# A nanobody against a DUF1922 domain-containing protein

The target was a DUF1922 domain-containing protein from Methanomicrobiaceae.

Target sequence: MYRVIRCPGCQTFTYVDPYQHWKLCHICGEVIDASRAPVYLEVLNHRDADDLICRLESFLNDVGREDLDEDEKSKLRSEYTRWVRSRMT

Starting nanobody, numbered sequentially like the target: QVQLQESGGGLVQPGGSLRLSCAASGLTLGISDTGWFRQAPGKEREFVAMIKASDGSTDYADSVKGRFTISRDNGKNTVYLQMDSLKPEDTAVYYCAAVFFYDDDYYDESSYTSWGQGTQVTVSS

Predicted starting complex, target first:
């Protein structure tokens, strides 16, 4: 599973593949410890991660918010699971 | 559980206008792809319009291009369908549908995971 995370230095959204231990933040240059970063959402592939990040950044920017609340995050995770299942036969 | 609720349907004369609304509970439409479908009596449900969450891009069925406009208000968690220059052929039950993640087949109703109950639009003189 790919893990969507936030940079602890600048809060930008990014992701790591299942085997990455470290990631250099493309915005602020912080070296992110992927093993300790809180997971925003686990996704199947990098296409899903890219799409989710784009949607989150666009929405949060439009409404002037820094993050989803915990209920919204919970719904996001459950809706991703439903979406994945709808693609399976 | 996600619930979508359409409103704004009704009876209108040909050439008139209506604005449909789709409101959600338990789902943030601003991070969902949202579409409108319609079903006329005795016909299959058909794609009308969609709006992407990622970049706000839109697409329309050819039969409604230039007459219908889809839009989103993230502050109200609501998606709209502005219907202008209405024709008798637009008479149908209109459904709002949503999916949290992208799908290249957005014209296909099977791509959407959440549906409203529908609102009737009748265009008659």
């Amino acid at each position: 599973m790919y893990r969507v995370i936030r940079c602890p230095g600048c809060q930008t959204f990014t992701y790591v593949d299942p085997y990455q231990h470290w990631k250099l933040c493309h915005i602020c240059g912080e070296v992110i410890d992927a093993s300790r970063a809180p997971v925003y959402l686990e996704v199947l592939n990098h296409r899903d991660a890219d799409d989710l990040i784009c949607r989150l950044e666009s929405f949060l920017n439009d409404v002037g918010r820094e993050d989803l609340d915990e209920d919204e995050k919970s719904k996001l995770r459950s809706e991703y699971t439903r979406w994945v299942r709808s693609r399976m036969t | 559980q996600v619930q979508l609720q359409e409103s704004g349907g009704g009876l209108v004369q040909p050439g008139g206008s209506l604005r449909l609304s789709c409101a959600a509970s338990g789902l943030t439409l601003g991070i969902s792809d949202t579409g409108w479908f319609r079903q006329a009596p005795g016909k299959e449900r058909e794609f009308v319009a969609m709006i992407k969450a990622s970049d706000g891009s839109t697409d329309y069925a050819d039969s409604v291009k230039g007459r219908f406009t889809i839009s989103r208000d993230n502050g109200k968690n609501t998606v709209y369908l502005q219907m202008d220059s209405l024709k008798p052929e637009d008479t149908a039950v209109y459904y709002c549908a949503a999916v949290f993640f992208y799908d290249d087949d957005y014209y296909d109703e099977s791509s959407y995971t959440s549906w409203g109950q529908g609102t009737q639009v009748t265009v008659s003189s």

Every structure and every shift in binding here came from a computer model, and none was measured.

## CDR1 and CDR3 along the target's helices

When we put I31->E into the binder, predicted affinity fell sharply. In CDR1, I31 had rested against the target's R55 and F59, its backbone hydrogen-bonded to R55. With glutamate, the model could not place the binder reliably. You might expect an acid to suit that arginine, but the spot probably needed a greasy side chain.

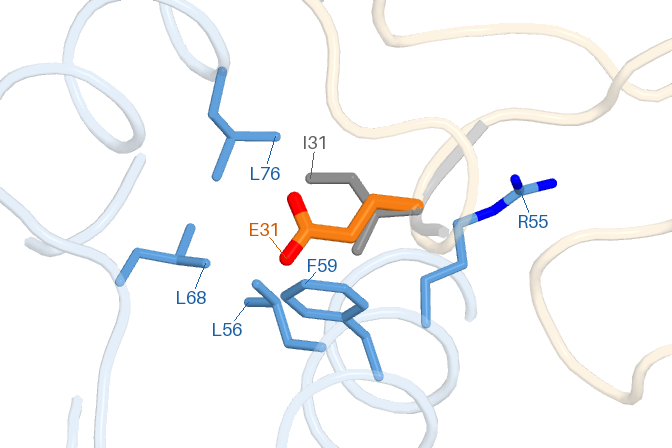
I31->E overlaid on the earlier pose near the target's R55 and F59, with the old side chain gray, the new one orange and target residues blue. Dashes in these pictures mark polar contacts in a single prediction; only those that persist from model to model count as bonds in the text.

With I31->E/F100->R/F101->Y/Y102->T in place, predicted binding was far weaker than for the current lead, still our starting design. In CDR3, F100 had touched the target's L76 and E79, F101 its L52, Y80 and W83, and Y102 its R47, D51 and W83. Again no dependable pose emerged. Since I31->E had done that alone, we could not judge the other changes.

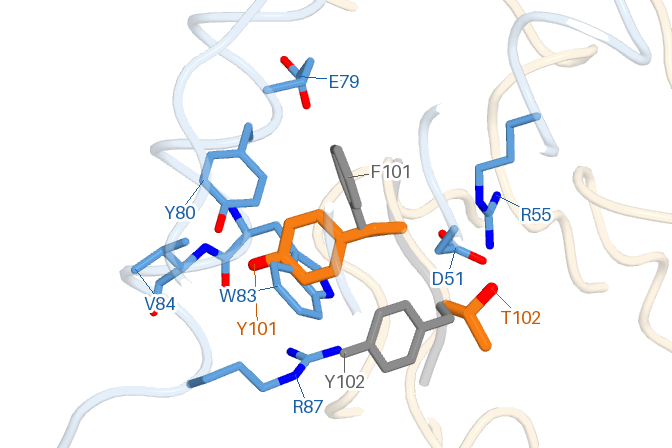
F101->Y and Y102->T overlaid on the earlier pose near the target's D51, Y80 and W83.

Grafting F101->W onto the current lead loosened its modelled grip. The tryptophan kept the target's Y80 and W83, added a backbone hydrogen bond to W83, and traded L52 for D48 and D51. Next door, the binder's Y102 lost the target's R47. Perhaps the double ring was an awkward fit.

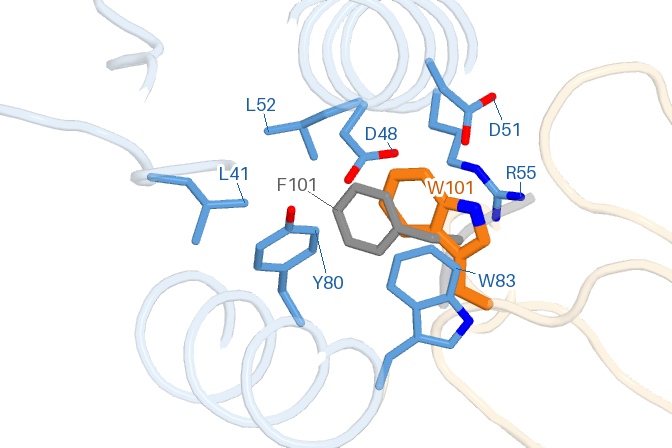
F101->W among the target's D48, D51, L52, Y80 and W83.

If I had to sum up the prediction for L27->I in a word, it would be better, and this design became the current lead. Both side chains touched the target's E79, so the local contact explained little. Elsewhere, the binder's I31 traded side-chain contact with the target's R55 for L68, F101 gained D51 and R55, and Y102 lost R47. Branching closer to the backbone may have reseated CDR1.

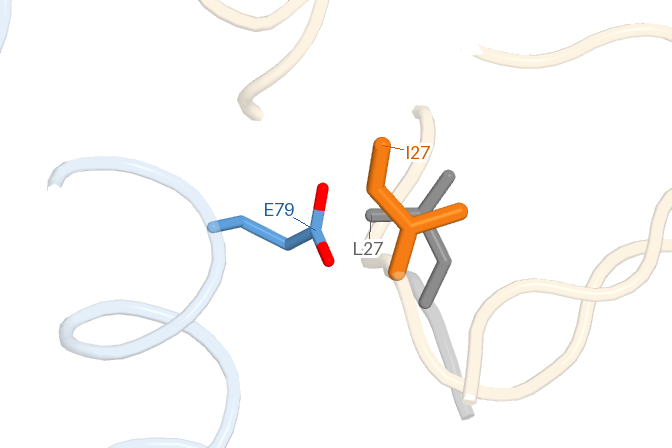
L27->I beside the target's E79.

When we put F101->I into that lead, computed affinity fell. Phenylalanine had reached the target's D48, D51, L52, R55 and W83, whereas isoleucine kept only D51 and W83, including the backbone hydrogen bond. It was hydrophobic, but apparently too short.

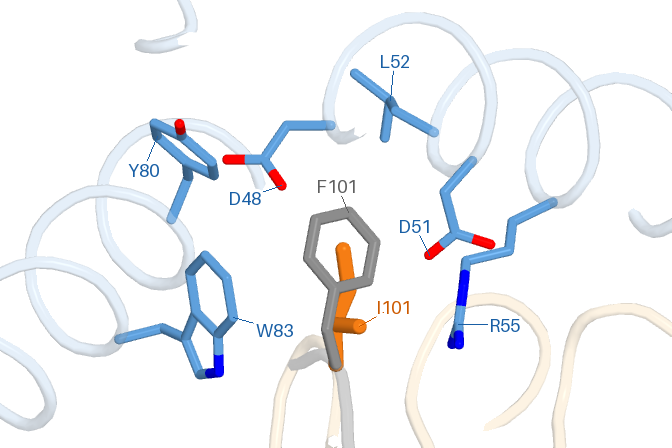
F101->I near the target's D51, L52, R55 and W83.

## CDR2, CDR3 and the target's arginines

With A53->E in place, predicted binding was much weaker than for the current lead. This CDR2 alanine had sat against the target's R55, and with glutamate the pose became uncertain. A long, charged side chain may have lacked room there, even beside an opposite charge.

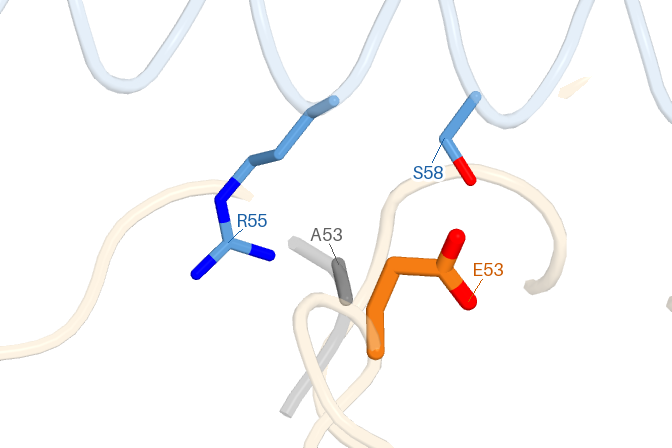
A53->E near the target's R55 and S58.

Grafting D103->W onto the current lead loosened its predicted hold. The CDR3 aspartate had formed a salt bridge with the target's R87, while tryptophan found no lasting partner. The binder's F100 also lost the target's L52. We had seemingly given up a charge pair for unused bulk.

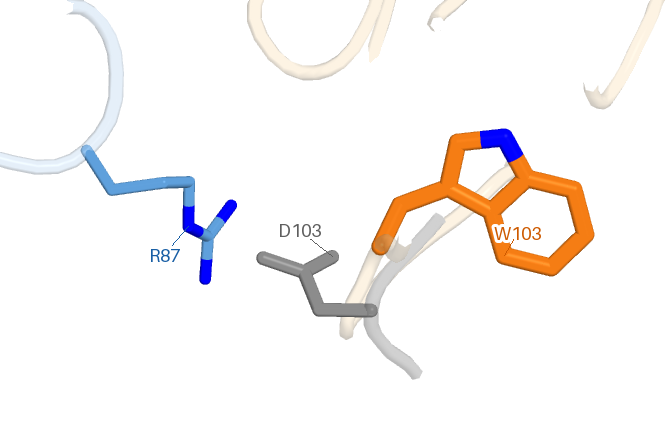
D103->W near the target's R87.

In a word, the prediction for A53->S was neutral, so the alanine stayed. Serine leaned on the target's R55 just as alanine had. Set beside the glutamate result, that suggested a position suited to compact side chains, with no evident reward for a hydroxyl.

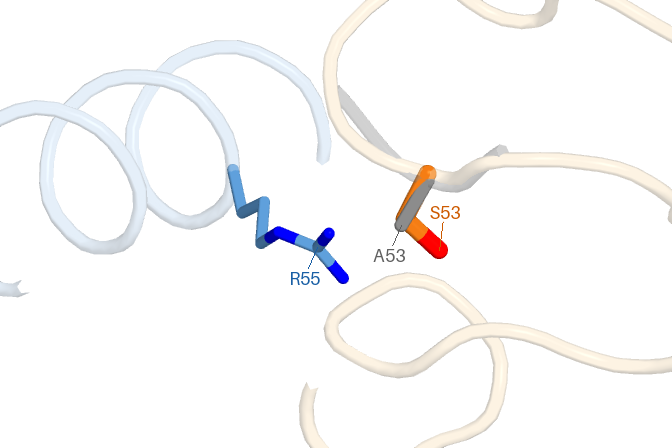
A53->S beside the target's R55.

## CDR3 and position 33 of CDR1

When we put F101->M into the binder, predicted affinity rose, and we carried the change forward. Methionine kept the target's D48, D51, R55 and W83, and exchanged L52 for Y80. Longer than isoleucine and more flexible than the rings, it could plausibly settle against the target's aromatics more comfortably.

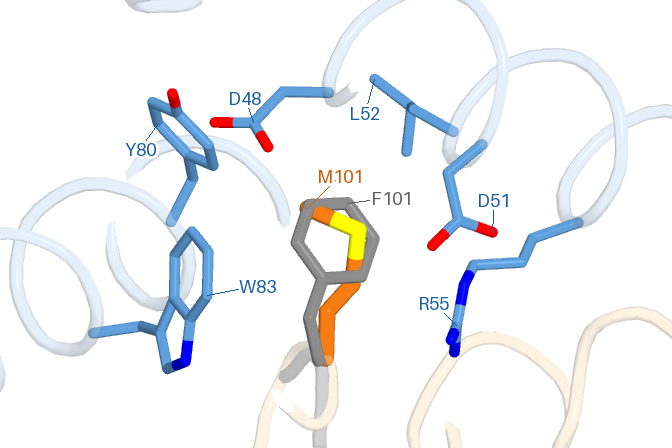
F101->M among the target's D48, D51, R55, Y80 and W83.

With D33->W in place, modelled binding was far weaker than for the current lead. The CDR1 aspartate's salt bridge to the target's R55 vanished, and tryptophan made no consistent contact. The rest of the loop shifted too: I27 moved from the target's E79 to E72, T28 lost F59, and I31 lost L68. In this setting, the salt bridge seemed to anchor CDR1.

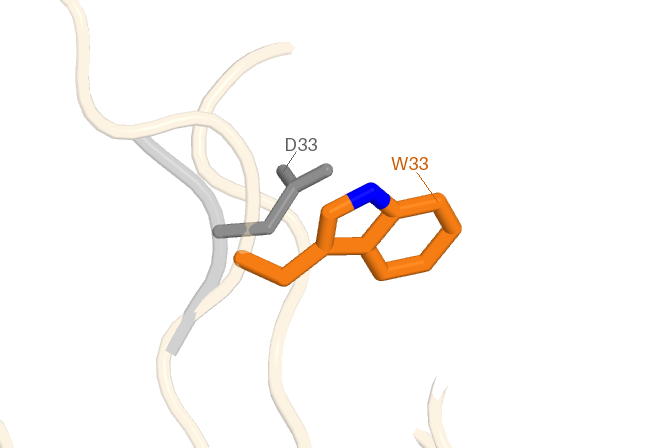
D33->W with the old binder overlaid on the new pose, and no target residue near enough to draw.

Grafting F100->M onto the current lead improved its computed grip, giving us a new lead. Methionine retained the backbone hydrogen bond to the target's R55 and the contacts with L76, E79, Y80 and W83. It let go of L52, which the binder's M101 picked up while releasing R55. Two flexible neighbors may have shared this surface more easily.

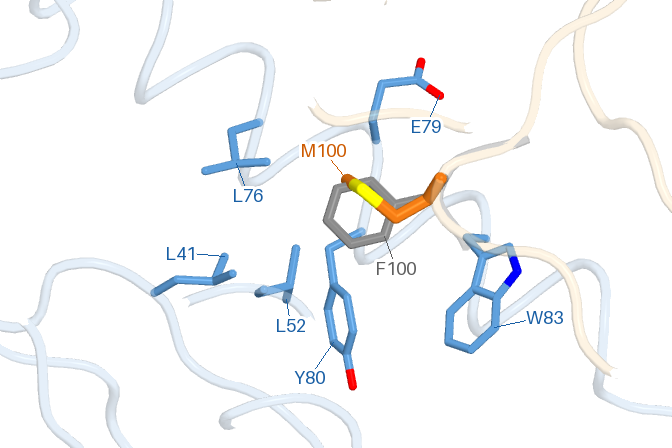
F100->M among the target's L52, L76, E79, Y80 and W83.

My one word for the S110->R prediction would be neutral, and we kept the serine. Neither residue at this CDR3 position engaged the target consistently, so the added charge presumably had nothing to work on.

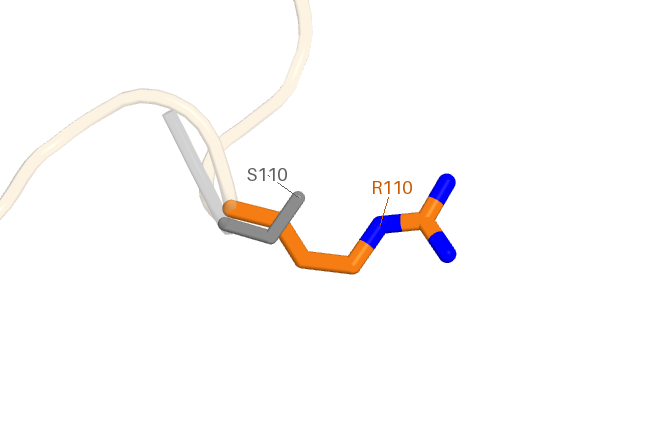
S110->R, with no target residue close enough to show.

When we put D33->W into the lead that now carried both methionines, predicted affinity dropped steeply. The aspartate had still been paired with the target's R55, and this time its replacement left no trustworthy pose.

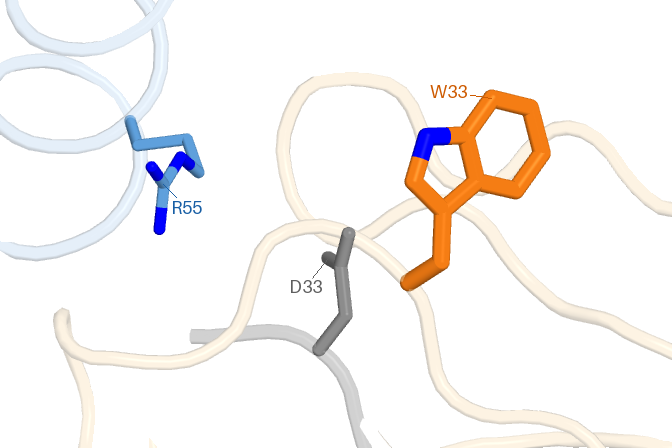
D33->W near the target's R55.

## The loops around the target's R55 and W83

With I31->L/D33->W/A53->P/M101->Y in place, predicted binding was stronger than for the current lead, and we carried all four forward. L31 kept the backbone hydrogen bond to the target's R55 and nestled against R55, L56, F59 and L68. W33 and P53 both lay against R55, and the binder's S54 gained a backbone hydrogen bond to the target's S58. Y101 gave up the target's D51 and L52, touched E79, Y80 and W83, and hydrogen-bonded to the backbone of L76.

Notice that a tryptophan that had twice hurt alone was now accommodated. Its new neighbors may have positioned the ring against the arginine, a favorable pairing, but we could not credit any single change.

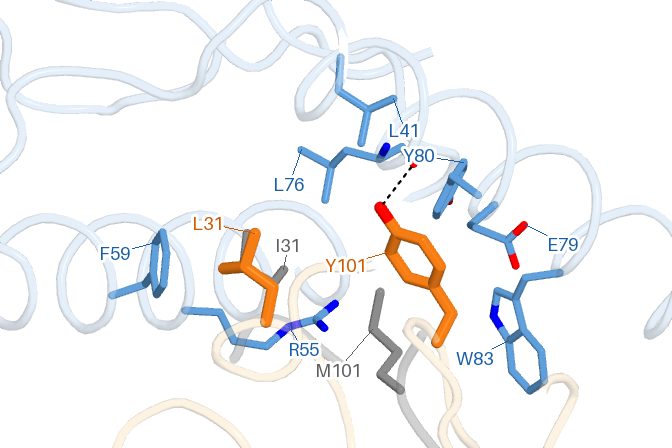
M101->Y and I31->L near the target's R55, F59, L76, Y80 and W83.

Grafting L31->K onto this lead greatly loosened its predicted grip. Leucine's contacts with the target's R55, L56, F59 and L68 gave way to an unreliable pose. Both charges had now fared badly here, as you would expect of a largely hydrophobic pocket.

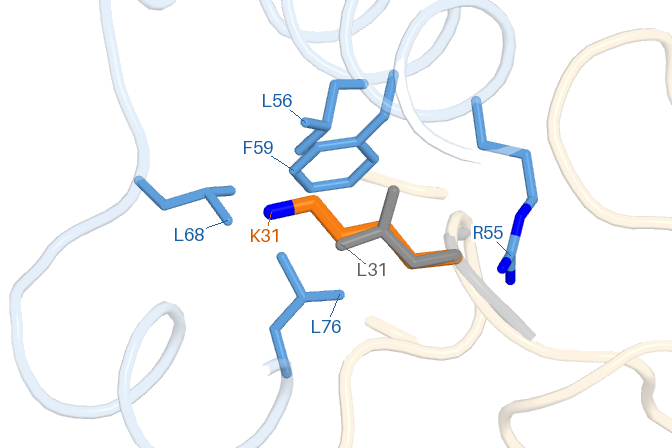
L31->K overlaid on the earlier pose near the target's R55, L56, F59 and L68.

Summing up the prediction for L31->A took two words: much worse. Alanine preserved the backbone hydrogen bond to the target's R55 but none of leucine's side-chain contacts, and the binder's S54 lost its bond to the target's S58. Being nonpolar was apparently insufficient without the bulk to fill the pocket.

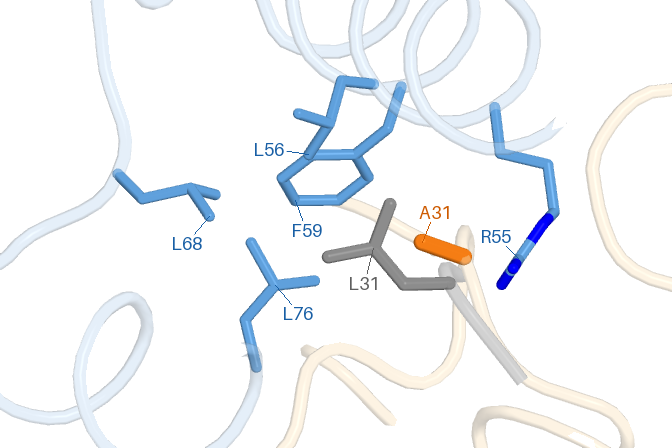
L31->A near the target's R55, L56, F59 and L68.

When we put Y101->G into the binder, computed affinity fell. Glycine only grazed the target's R55 and W83, giving up the ring's contacts and the hydrogen bond to the backbone of L76. The binder's V99 moved onto the target's W83, evidently without making up the loss.

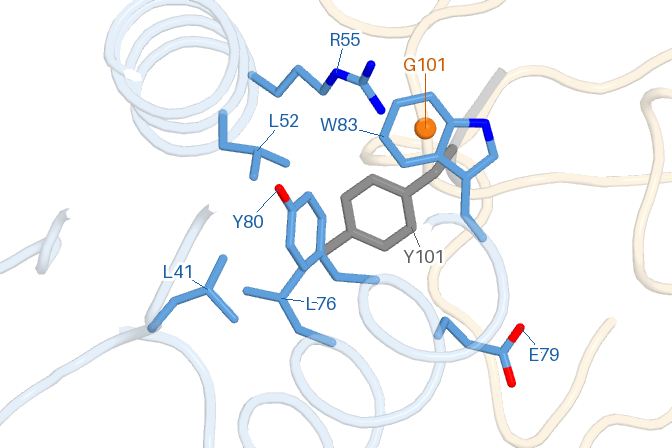
Y101->G near the target's L76, E79, Y80 and W83.

With Y102->K in place, predicted binding was about the same as for the current lead, which we retained. Tyrosine and lysine each just brushed the target's W83, so this side chain probably contributed little by then.

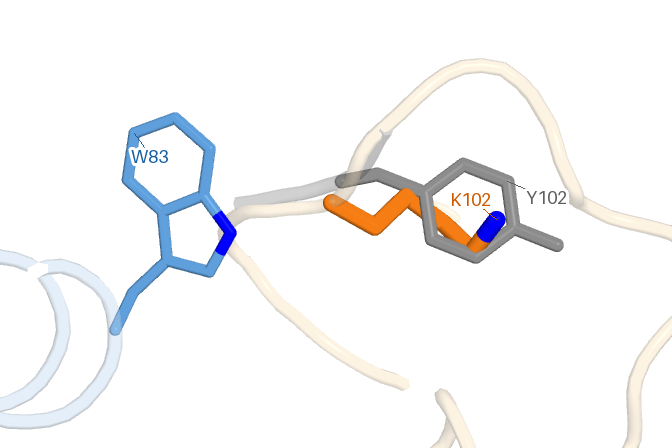
Y102->K beside the target's W83.

Grafting G26->Q/G30->L/Y101->F/D103->Y onto the current lead badly loosened its modelled grip. In CDR1, Q26 lost glycine's faint touch on the target's K75, while L30 pressed against F59. F101 stayed by the target's Y80 and W83 but had no hydroxyl for the L76 backbone, and Y103 touched W83 as aspartate had. The binder's S54 lost the target's S58, and its framework N74 lost F59 and D62. Replacing the glycines may have strained CDR1, though no change could be singled out.

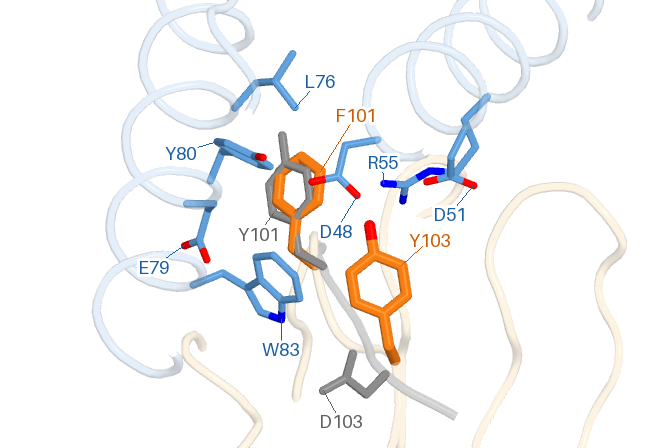
Y101->F and D103->Y near the target's L76, E79, Y80 and W83.

## The whole interface

The best design carried L27->I/I31->L/D33->W/A53->P/F100->M/F101->Y. It had a confidently modelled interface and was predicted to bind far better than the start.

Its sequence: QVQLQESGGGLVQPGGSLRLSCAASGITLGLSWTGWFRQAPGKEREFVAMIKPSDGSTDYADSVKGRFTISRDNGKNTVYLQMDSLKPEDTAVYYCAAVMYYDDDYYDESSYTSWGQGTQVTVSS

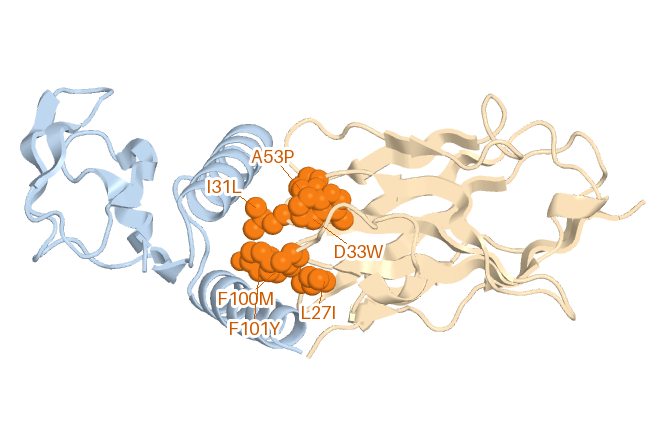
The final complex, target pale blue and binder pale orange, with side chains that differ from the start as orange spheres.

So what did the predictions favor? They favored surrounding the target's R55, with backbone hydrogen bonds from binder positions 31 and 100 and something compact at 53. Position 31 needed a sizeable aliphatic side chain facing the target's L56, F59 and L68. Position 33 needed its aspartate, except when tryptophan arrived together with L31, P53 and Y101. Isoleucine was preferred at 27, and the binder's T28, S54 and N74 supported the stretch of target from S58 to D62.

Against the target's L76, E79, Y80 and W83, the predictions favored methionine at 100 and a side chain with reach at 101, either methionine or, in that same combination, tyrosine. They showed little preference in the changes tried at 102 and 110. They argued against charge or alanine at 31, glutamate at 53, tryptophan at 33 on its own, tryptophan at 103, and glycine, isoleucine or tryptophan at 101.